Side-chain substitutions in a minibinder against a DUF1836 protein

The site on this DUF1836 domain-containing protein from Lactobacillales poses a mixed chemical problem. Nonpolar side chains lie among acidic and basic residues and accessible backbone groups, so a binder must cover the hydrophobic surface while leaving the polar groups either paired or in water. All structures and binding effects described here are computed, and none has been tested experimentally.

Target sequence: MSESLNDWGQKIEVATLPRWDSLPDIDLYMDQVISLVTKYLAPIITTHDQALLTKSMVNNYVKLELVPAPVKKKYTRVHLAFLIAITLLKQVLTIPEIRTGIVYQGRVSGTHEAYNLFCDAQEHALKIIGRQAQGLETSGLFSEKIASNDFIVTAATASLAAKLLTQKNVQLAEVSDILKDNPPAPTTKVKAKTADKEKKETAHHDN

Starting binder, 75 residues: QSGFPLDSEEFVEFSKSFISFLFRSLKYLLGKVTLEDLKEAIRRNFEPKEAEAIFSNPELRKFIDDLIEEHEREQ

Computed backbone of the complex, before any changes:
Amino acid sequence: MSESLNDWGQKIEVATLPRWDSLPDIDLYMDQVISLVTKYLAPIITTHDQALLTKSMVNNYVKLELVPAPVKKKYTRVHLAFLIAITLLKQVLTIPEIRTGIVYQGRVSGTHEAYNLFCDAQEHALKIIGRQAQGLETSGLFSEKIASNDFIVTAATASLAAKLLTQKNVQLAEVSDILKDNPPAPTTKVKAKTADKEKKETAHHDN
Amino acid sequence: QSGFPLDSEEFVEFSKSFISFLFRSLKYLLGKVTLEDLKEAIRRNFEPKEAEAIFSNPELRKFIDDLIEEHEREQ
Repeated sequence: MSESLNDWGQKIEVATLPRWDSLPDIDLYMDQVISLVTKYLAPIITTHDQALLTKSMVNNYVKLELVPAPVKKKYTRVHLAFLIAITLLKQVLTIPEIRTGIVYQGRVSGTHEAYNLFCDAQEHALKIIGRQAQGLETSGLFSEKIASNDFIVTAATASLAAKLLTQKNVQLAEVSDILKDNPPAPTTKVKAKTADKEKKETAHHDN
Repeated sequence: QSGFPLDSEEFVEFSKSFISFLFRSLKYLLGKVTLEDLKEAIRRNFEPKEAEAIFSNPELRKFIDDLIEEHEREQ
């Protein structure tokens, strides 16, 4: 049913995101965009039988001005980059916060560099959390001084990584709670002999 | 190089879409957007050859000017 924390950690440690130059530089229809984003993010986001990205989500992001409008129903790698980032960031930020963060980072670095910076930061945070899940030595999520221009991207990507670790541990705890419905057998035979002294007290109790 | 030939209808239409997006993003962040704000956003968010083509294209220059003119009337 559920993979172990260690097995999950091994997968998360090596998860990658495609960089700008690796994104398809061709015209794409909406179904192709959804398929590519879903495929790119499958190693990172644990699903609960829900689609990661749907047509109505894409349309909503365009309406909310998070993503440029398509041209004649065609999308480009610009749209792929925005949709990859948005789909990950919505796990930890509100829509207005995502819009502000994307606009801020795009103004500071330009869209291509901002996207690659986001991918670098997210992979870095996932590596740290993946190694934690495996019980391996690793740095902290904030082990180095961060330039102020990078606070939003660094903190957001660290937050997502921490959330994924939290969610995996909650999932595993739920399995453990199922096991707690079958409590272990009593093992107090030695103390049962000393409990002969407590016979006097159990006279008040309906044992 | 961009994914569209710089003299194509596709480049012009995609540029309008992305420039509109940049303008609305700047308005959201800054409130008031000057012509120089939008030009700088274009320089940062298009490849250099694309930005040069945009600033040299009469249709795209008018589109940019119209966005700013309408914005100034709303202020």

The binder's first helix lies across the site, with further contacts from its second helix and loops. Each design is made from, and compared with, the template, meaning the best design so far. Substitutions are always in the binder.

1. One change is made to the binder: phenylalanine 21 to methionine. The predicted outcome for binding is a large decline. In the template, the ring rests against target Glu65, Leu66, Val67, Pro68 and Phe82, whereas the methionine design cannot be placed reliably on the target. Methionine is also hydrophobic, which suggests that this patch needs the shape and rigidity of a ring as well.

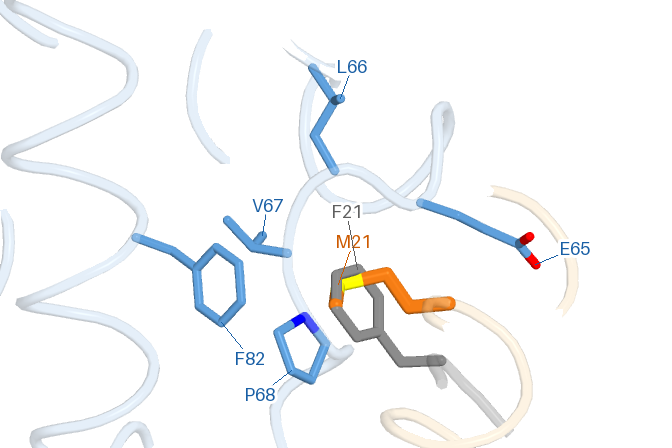
Phenylalanine 21 to methionine, with the old side chain gray, the new one orange, and target residues including Leu66, Pro68 and Phe82 blue. Each close-up shows one of several predicted models, with close polar atoms joined by dashes; a bond that most other predictions lack is treated as absent in the text.

2. This design combines glutamine 1 to asparagine, glutamate 10 to lysine and phenylalanine 14 to tyrosine. The computed verdict is a gain. Positions 1 and 10 previously have no steady partner, but Asn1 now grazes target Arg77 and Val78, and Lys10 forms a salt bridge with target Asp27. Tyr14 keeps the packing against target Val71 and Thr76, though not Val78. The new charge pair plausibly helps, but its share cannot be separated. All three substitutions enter the template.

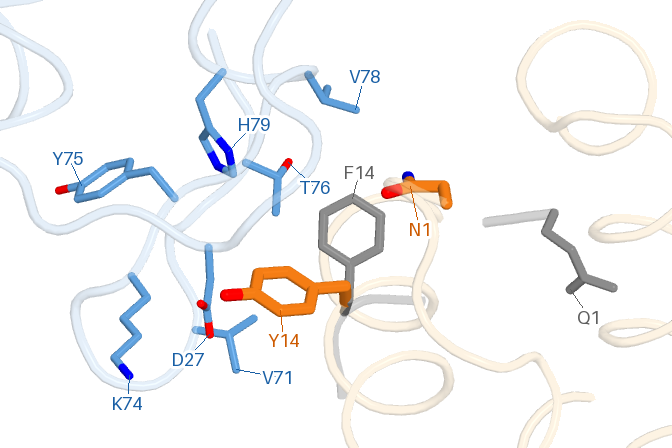
Phenylalanine 14 to tyrosine and glutamine 1 to asparagine, with target Asp27, Val71, Thr76 and Val78.

3. Relative to the template, aspartate 37 to glutamate is predicted to improve binding. Asp37, on the binder's second helix, has no consistent target contact, while Glu37 forms a salt bridge with target Arg107. The extra methylene probably brings the same charge within reach. Binder Ser2 loses its contact with target Thr76, but the substitution is carried forward.

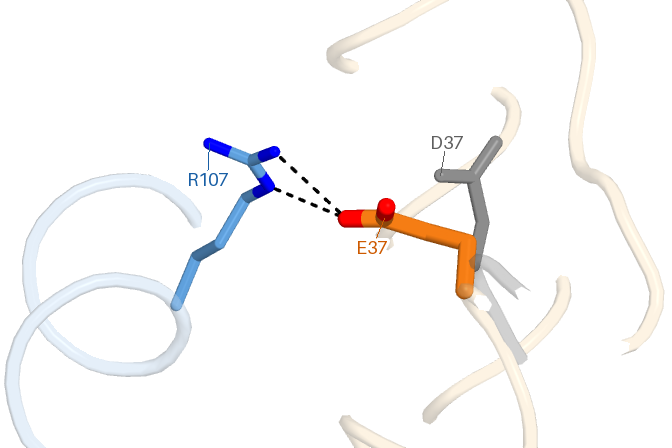
Aspartate 37 to glutamate, with target Arg107.

4. Three changes are made: tyrosine 14 to threonine, leucine 29 to phenylalanine and glutamate 47 to leucine. Predicted binding declines sharply. In the current template, Tyr14 lies against target Asp27, Val71, Lys74 and Thr76, whereas Thr14 only brushes Val71. Binder Asn1, Glu13 and Ser25 also lose contacts. Phe29 adds target Thr100 to the existing Val103 contact, and Leu47 sits more closely on target His112. Since these two add packing, loss of the ring at 14 is the likeliest cause, although it is not isolated.

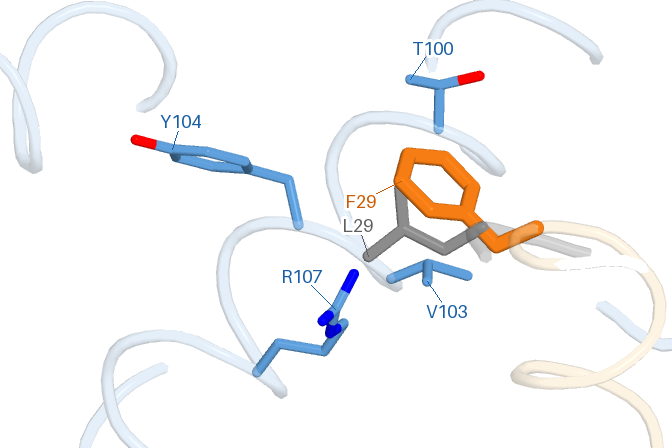
Leucine 29 to phenylalanine, with target Thr100, Val103, Tyr104 and Arg107.

5. This design carries phenylalanine 4 to tyrosine, glutamate 13 to aspartate and tyrosine 28 to glutamate. The computed verdict is a large loss. Tyr4 adds a hydrogen bond to target Asp27, but the shorter Asp13 gives up a salt bridge with target Lys72 and scarcely reaches Val71. Glu28 pairs with target Arg99 while abandoning the packing and hydrogen bond at Thr100. The new polar contacts apparently fail to repay what is removed.

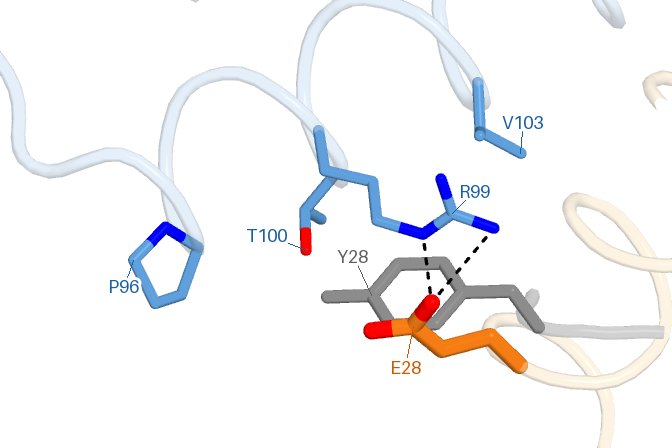
Tyrosine 28 to glutamate, with target Pro96, Arg99, Thr100 and Val103.

6. Together, asparagine 1 to glutamate, serine 25 to tyrosine and arginine 44 to tryptophan are expected to reduce binding greatly. In the template, Asn1 contacts target Arg77 and His112, Ser25 sits against target Val103, and Arg44 hydrogen-bonds to the target backbone at Arg107. The new design yields no dependable complex. Crowding by the larger rings is possible, but there are no new contacts to show it.

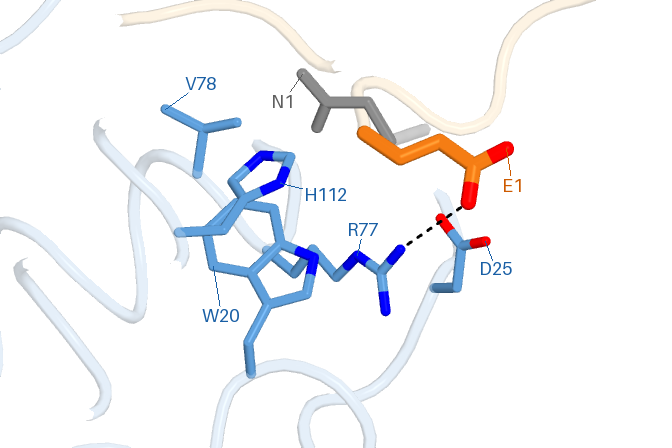
Asparagine 1 to glutamate, with target Trp20, Asp25, Arg77, Val78 and His112.

7. Two changes are made: phenylalanine 21 to leucine and tyrosine 28 to leucine. The predicted outcome is a steep decline. The design removes the rings that cover the target's Pro68 and Phe82 patch and its Arg99 and Thr100 surface, and its binding position becomes uncertain. As in design 1, hydrophobicity alone seems insufficient, though either substitution could be responsible.

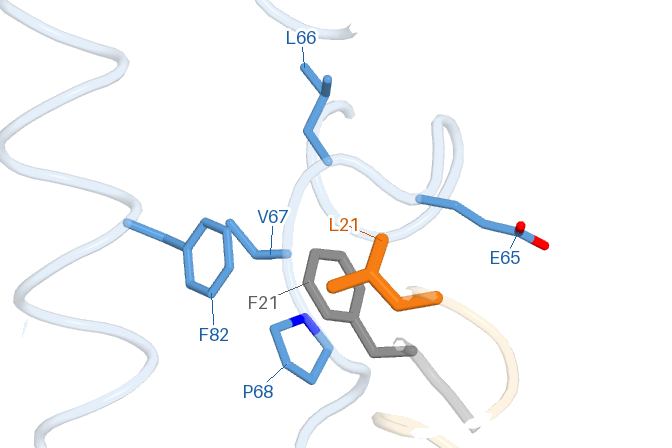
Phenylalanine 21 to leucine, with target Leu66, Val67, Pro68 and Phe82.

8. This design pairs leucine 30 to glycine with glutamate 47 to tyrosine. The computed verdict is a gain. Where Glu47 only skims target His112, Tyr47 packs against it and hydrogen-bonds to target Trp20 and Asp21. Gly30 gives up the contact with target Arg107, and the salt bridge from binder Glu37 disappears too. Elsewhere, binder Asn1 gains packing with target Val78, and binder Tyr14 a hydrogen bond to target Asp27. A ring with a polar tip appears to suit position 47, but glycine may also contribute. Both substitutions enter the template.

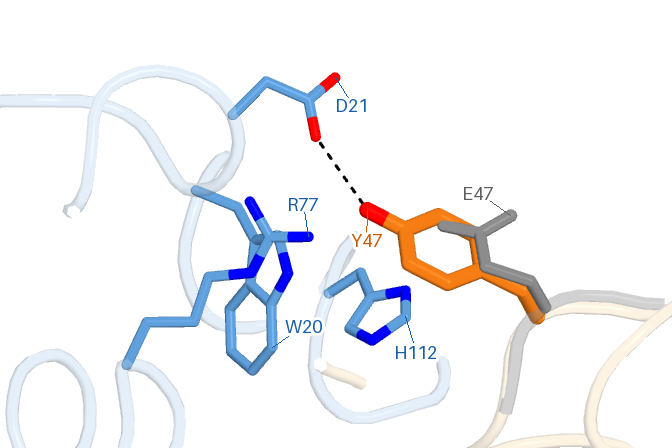
Glutamate 47 to tyrosine, with target Trp20, Asp21, Arg77 and His112.

9. On its own, tyrosine 28 to glutamate is predicted to reduce binding. A salt bridge with target Arg99 replaces the packing against Arg99 and Thr100 and the hydrogen bond to Thr100. Binder Ser25 also loses touch with target Val103. A charge pair competing with water is probably worth less here than the surface a ring covers.

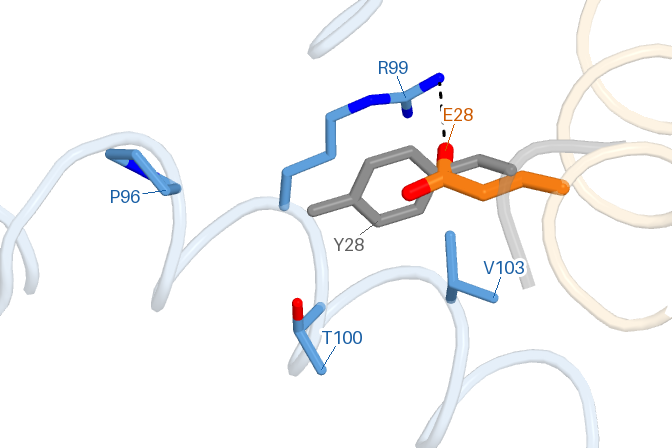
Tyrosine 28 to glutamate, beside target Arg99 and Thr100.

10. Three changes are made: tyrosine 14 to aspartate, phenylalanine 21 to leucine and arginine 44 to aspartate. Modeled binding declines severely. The template's rings engage the target around Val71 and Pro68, and its Arg44 hydrogen-bonds to the backbone of target Val108. With all three replaced, no reliable arrangement emerges, so the damage cannot be apportioned.

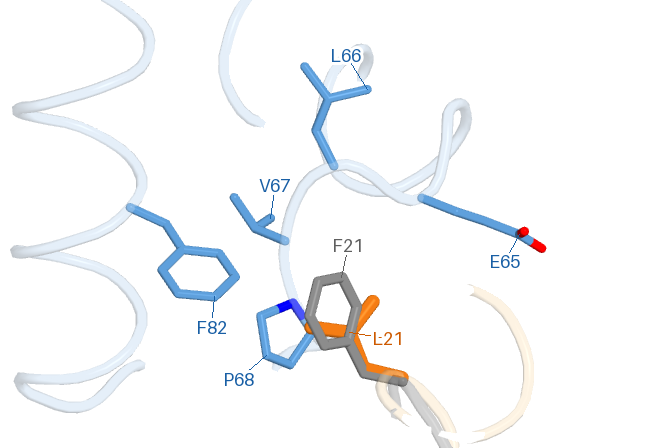
Phenylalanine 21 to leucine, overlaid on the template's pose, with target Leu66, Pro68 and Phe82.

11. This design changes tyrosine 28 to phenylalanine. The computed verdict is roughly neutral, and the template keeps tyrosine. Phe28 lacks the hydrogen bond to target Thr100 but still lies against Arg99 and Thr100 and also reaches Val103. Read with design 9, this suggests that the ring matters more than its hydroxyl.

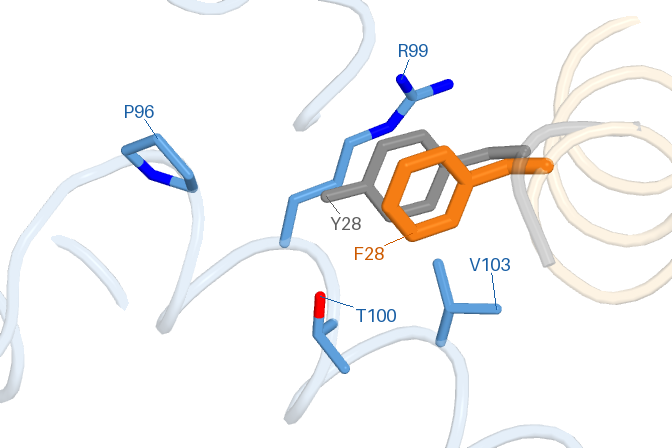
Tyrosine 28 to phenylalanine, with target Arg99, Thr100 and Val103.

12. Relative to the template, phenylalanine 4 to tyrosine is expected to reduce binding. Tyr4 keeps the packing against target Asp27 and adds a hydrogen bond to it. However, binder Tyr14 loses both its hydrogen bond and its packing there and meets target Val78, which binder Asn1 no longer contacts. The two tyrosines may compete for one carboxylate, so the added bond comes at a neighbor's expense.

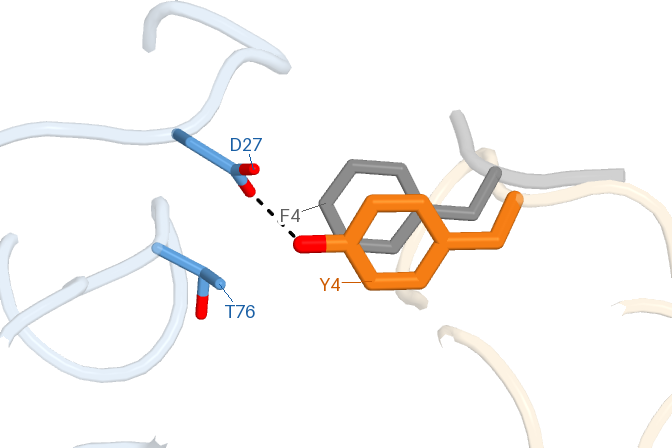
Phenylalanine 4 to tyrosine, with target Asp27 and Thr76.

13. Three changes are made: glutamate 9 to proline, phenylalanine 21 to tryptophan and tyrosine 47 to glutamate. The predicted outcome is a decline. Trp21 loses target Leu66 but reaches Ile102 and Thr111 and hydrogen-bonds to the Glu65 backbone. Glu47 forfeits the bonds to target Trp20 and Asp21, and Pro9 drops a marginal contact with target Lys72. The complex remains defined with a larger ring at 21, but whether tryptophan itself helps or harms is unresolved.

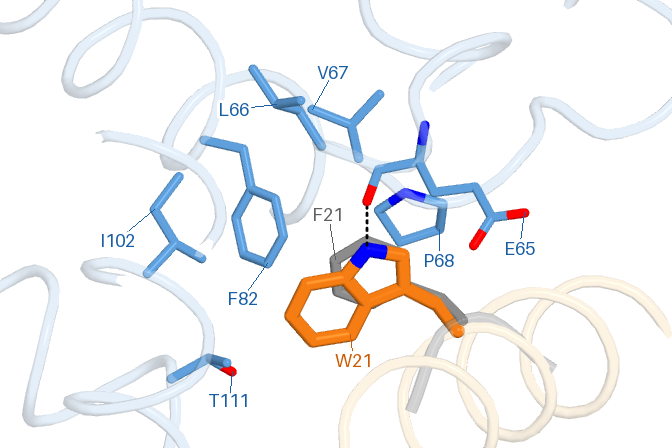
Phenylalanine 21 to tryptophan, with target Glu65, Pro68, Phe82, Ile102 and Thr111.

14. This design combines tyrosine 14 to arginine, serine 25 to asparagine and tyrosine 47 to glutamate. The computed verdict is a large loss. Arg14 forms a salt bridge with target Asp27 and retains Val71 and Thr76, while Asn25 adds hydrogen bonds to target Arg99 and the Glu65 backbone. Glu47 bonds to target His112 instead of Trp20 and Asp21, and binder Asn1 loses target Arg77, Val78 and His112. The losses at positions 1 and 47 may outweigh the additions, though the contacts do not fully explain so large a drop.

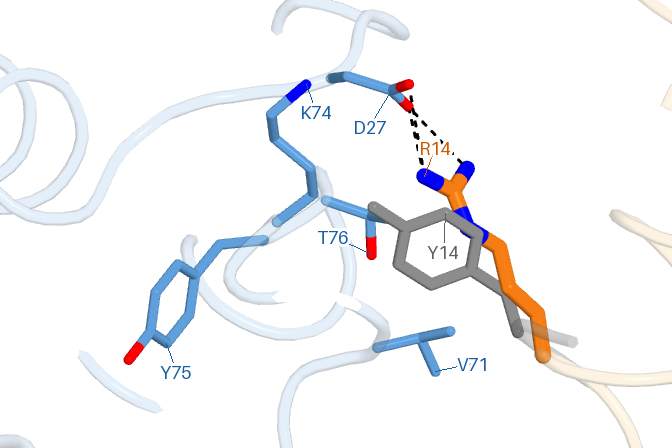
Tyrosine 14 to arginine, with target Asp27, Val71, Lys74 and Thr76.

15. Arginine 44 to lysine does essentially nothing to predicted binding, and the template keeps arginine. Lys44 preserves the hydrogen bond to the backbone of target Val108, adds one to that of Arg107 and touches Gly110. Either long, cationic donor seems able to serve the carbonyls at the end of this target helix.

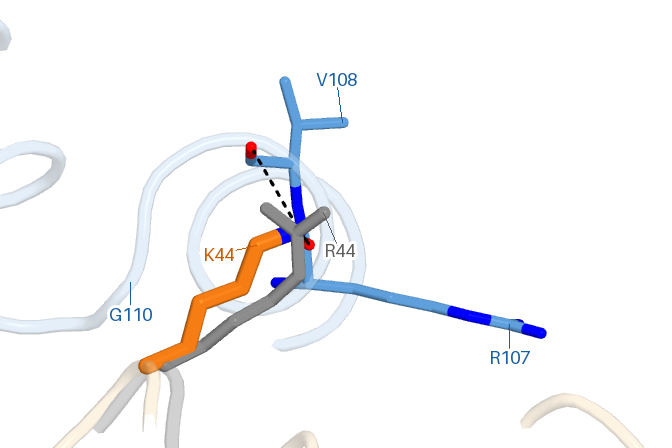
Arginine 44 to lysine, with target Arg107, Val108 and Gly110.

The best design overall is design 8, which has a confidently modeled interface and is predicted to bind far better than the starting binder. It carries the new residues Asn1, Lys10, Tyr14, Gly30, Glu37 and Tyr47.

Final sequence: NSGFPLDSEKFVEYSKSFISFLFRSLKYLGGKVTLEELKEAIRRNFYPKEAEAIFSNPELRKFIDDLIEEHEREQ

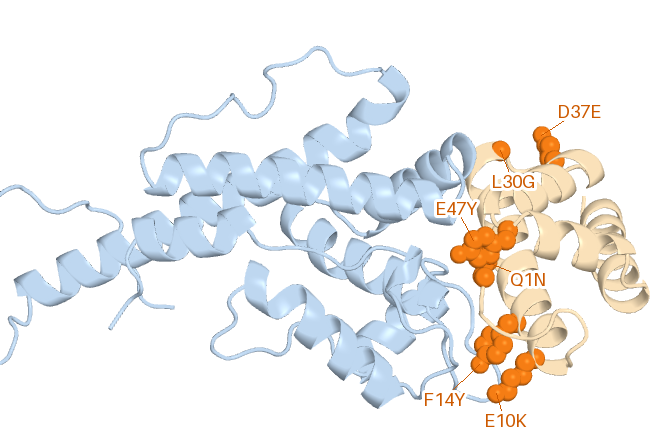
The final complex, with the target pale blue, the binder pale orange and the side chains that differ from the start as orange spheres.

The predictions favor a binder with an aromatic face along its first helix. The clearest preferences are phenylalanine at 21, against target Pro68 and Phe82, and either tyrosine or phenylalanine at 28, over target Arg99 and Thr100. Combined substitutions give less direct support to Tyr14 and Lys10 near target Asp27, Asn1 near target Arg77, and Tyr47 among target Trp20, Asp21 and His112. Binder position 44 accepts arginine or lysine. Glutamate is favored over aspartate at 37 where tested, although its salt bridge is absent from the final model.

The predictions disfavor aliphatic replacements at binder position 21, glutamate at 28 and tyrosine at 4. Every design that removes the ring from 14 or 47 also fares worse, always alongside other substitutions. An added hydrogen bond or salt bridge is no assurance of better predicted binding here, particularly when it displaces aromatic packing.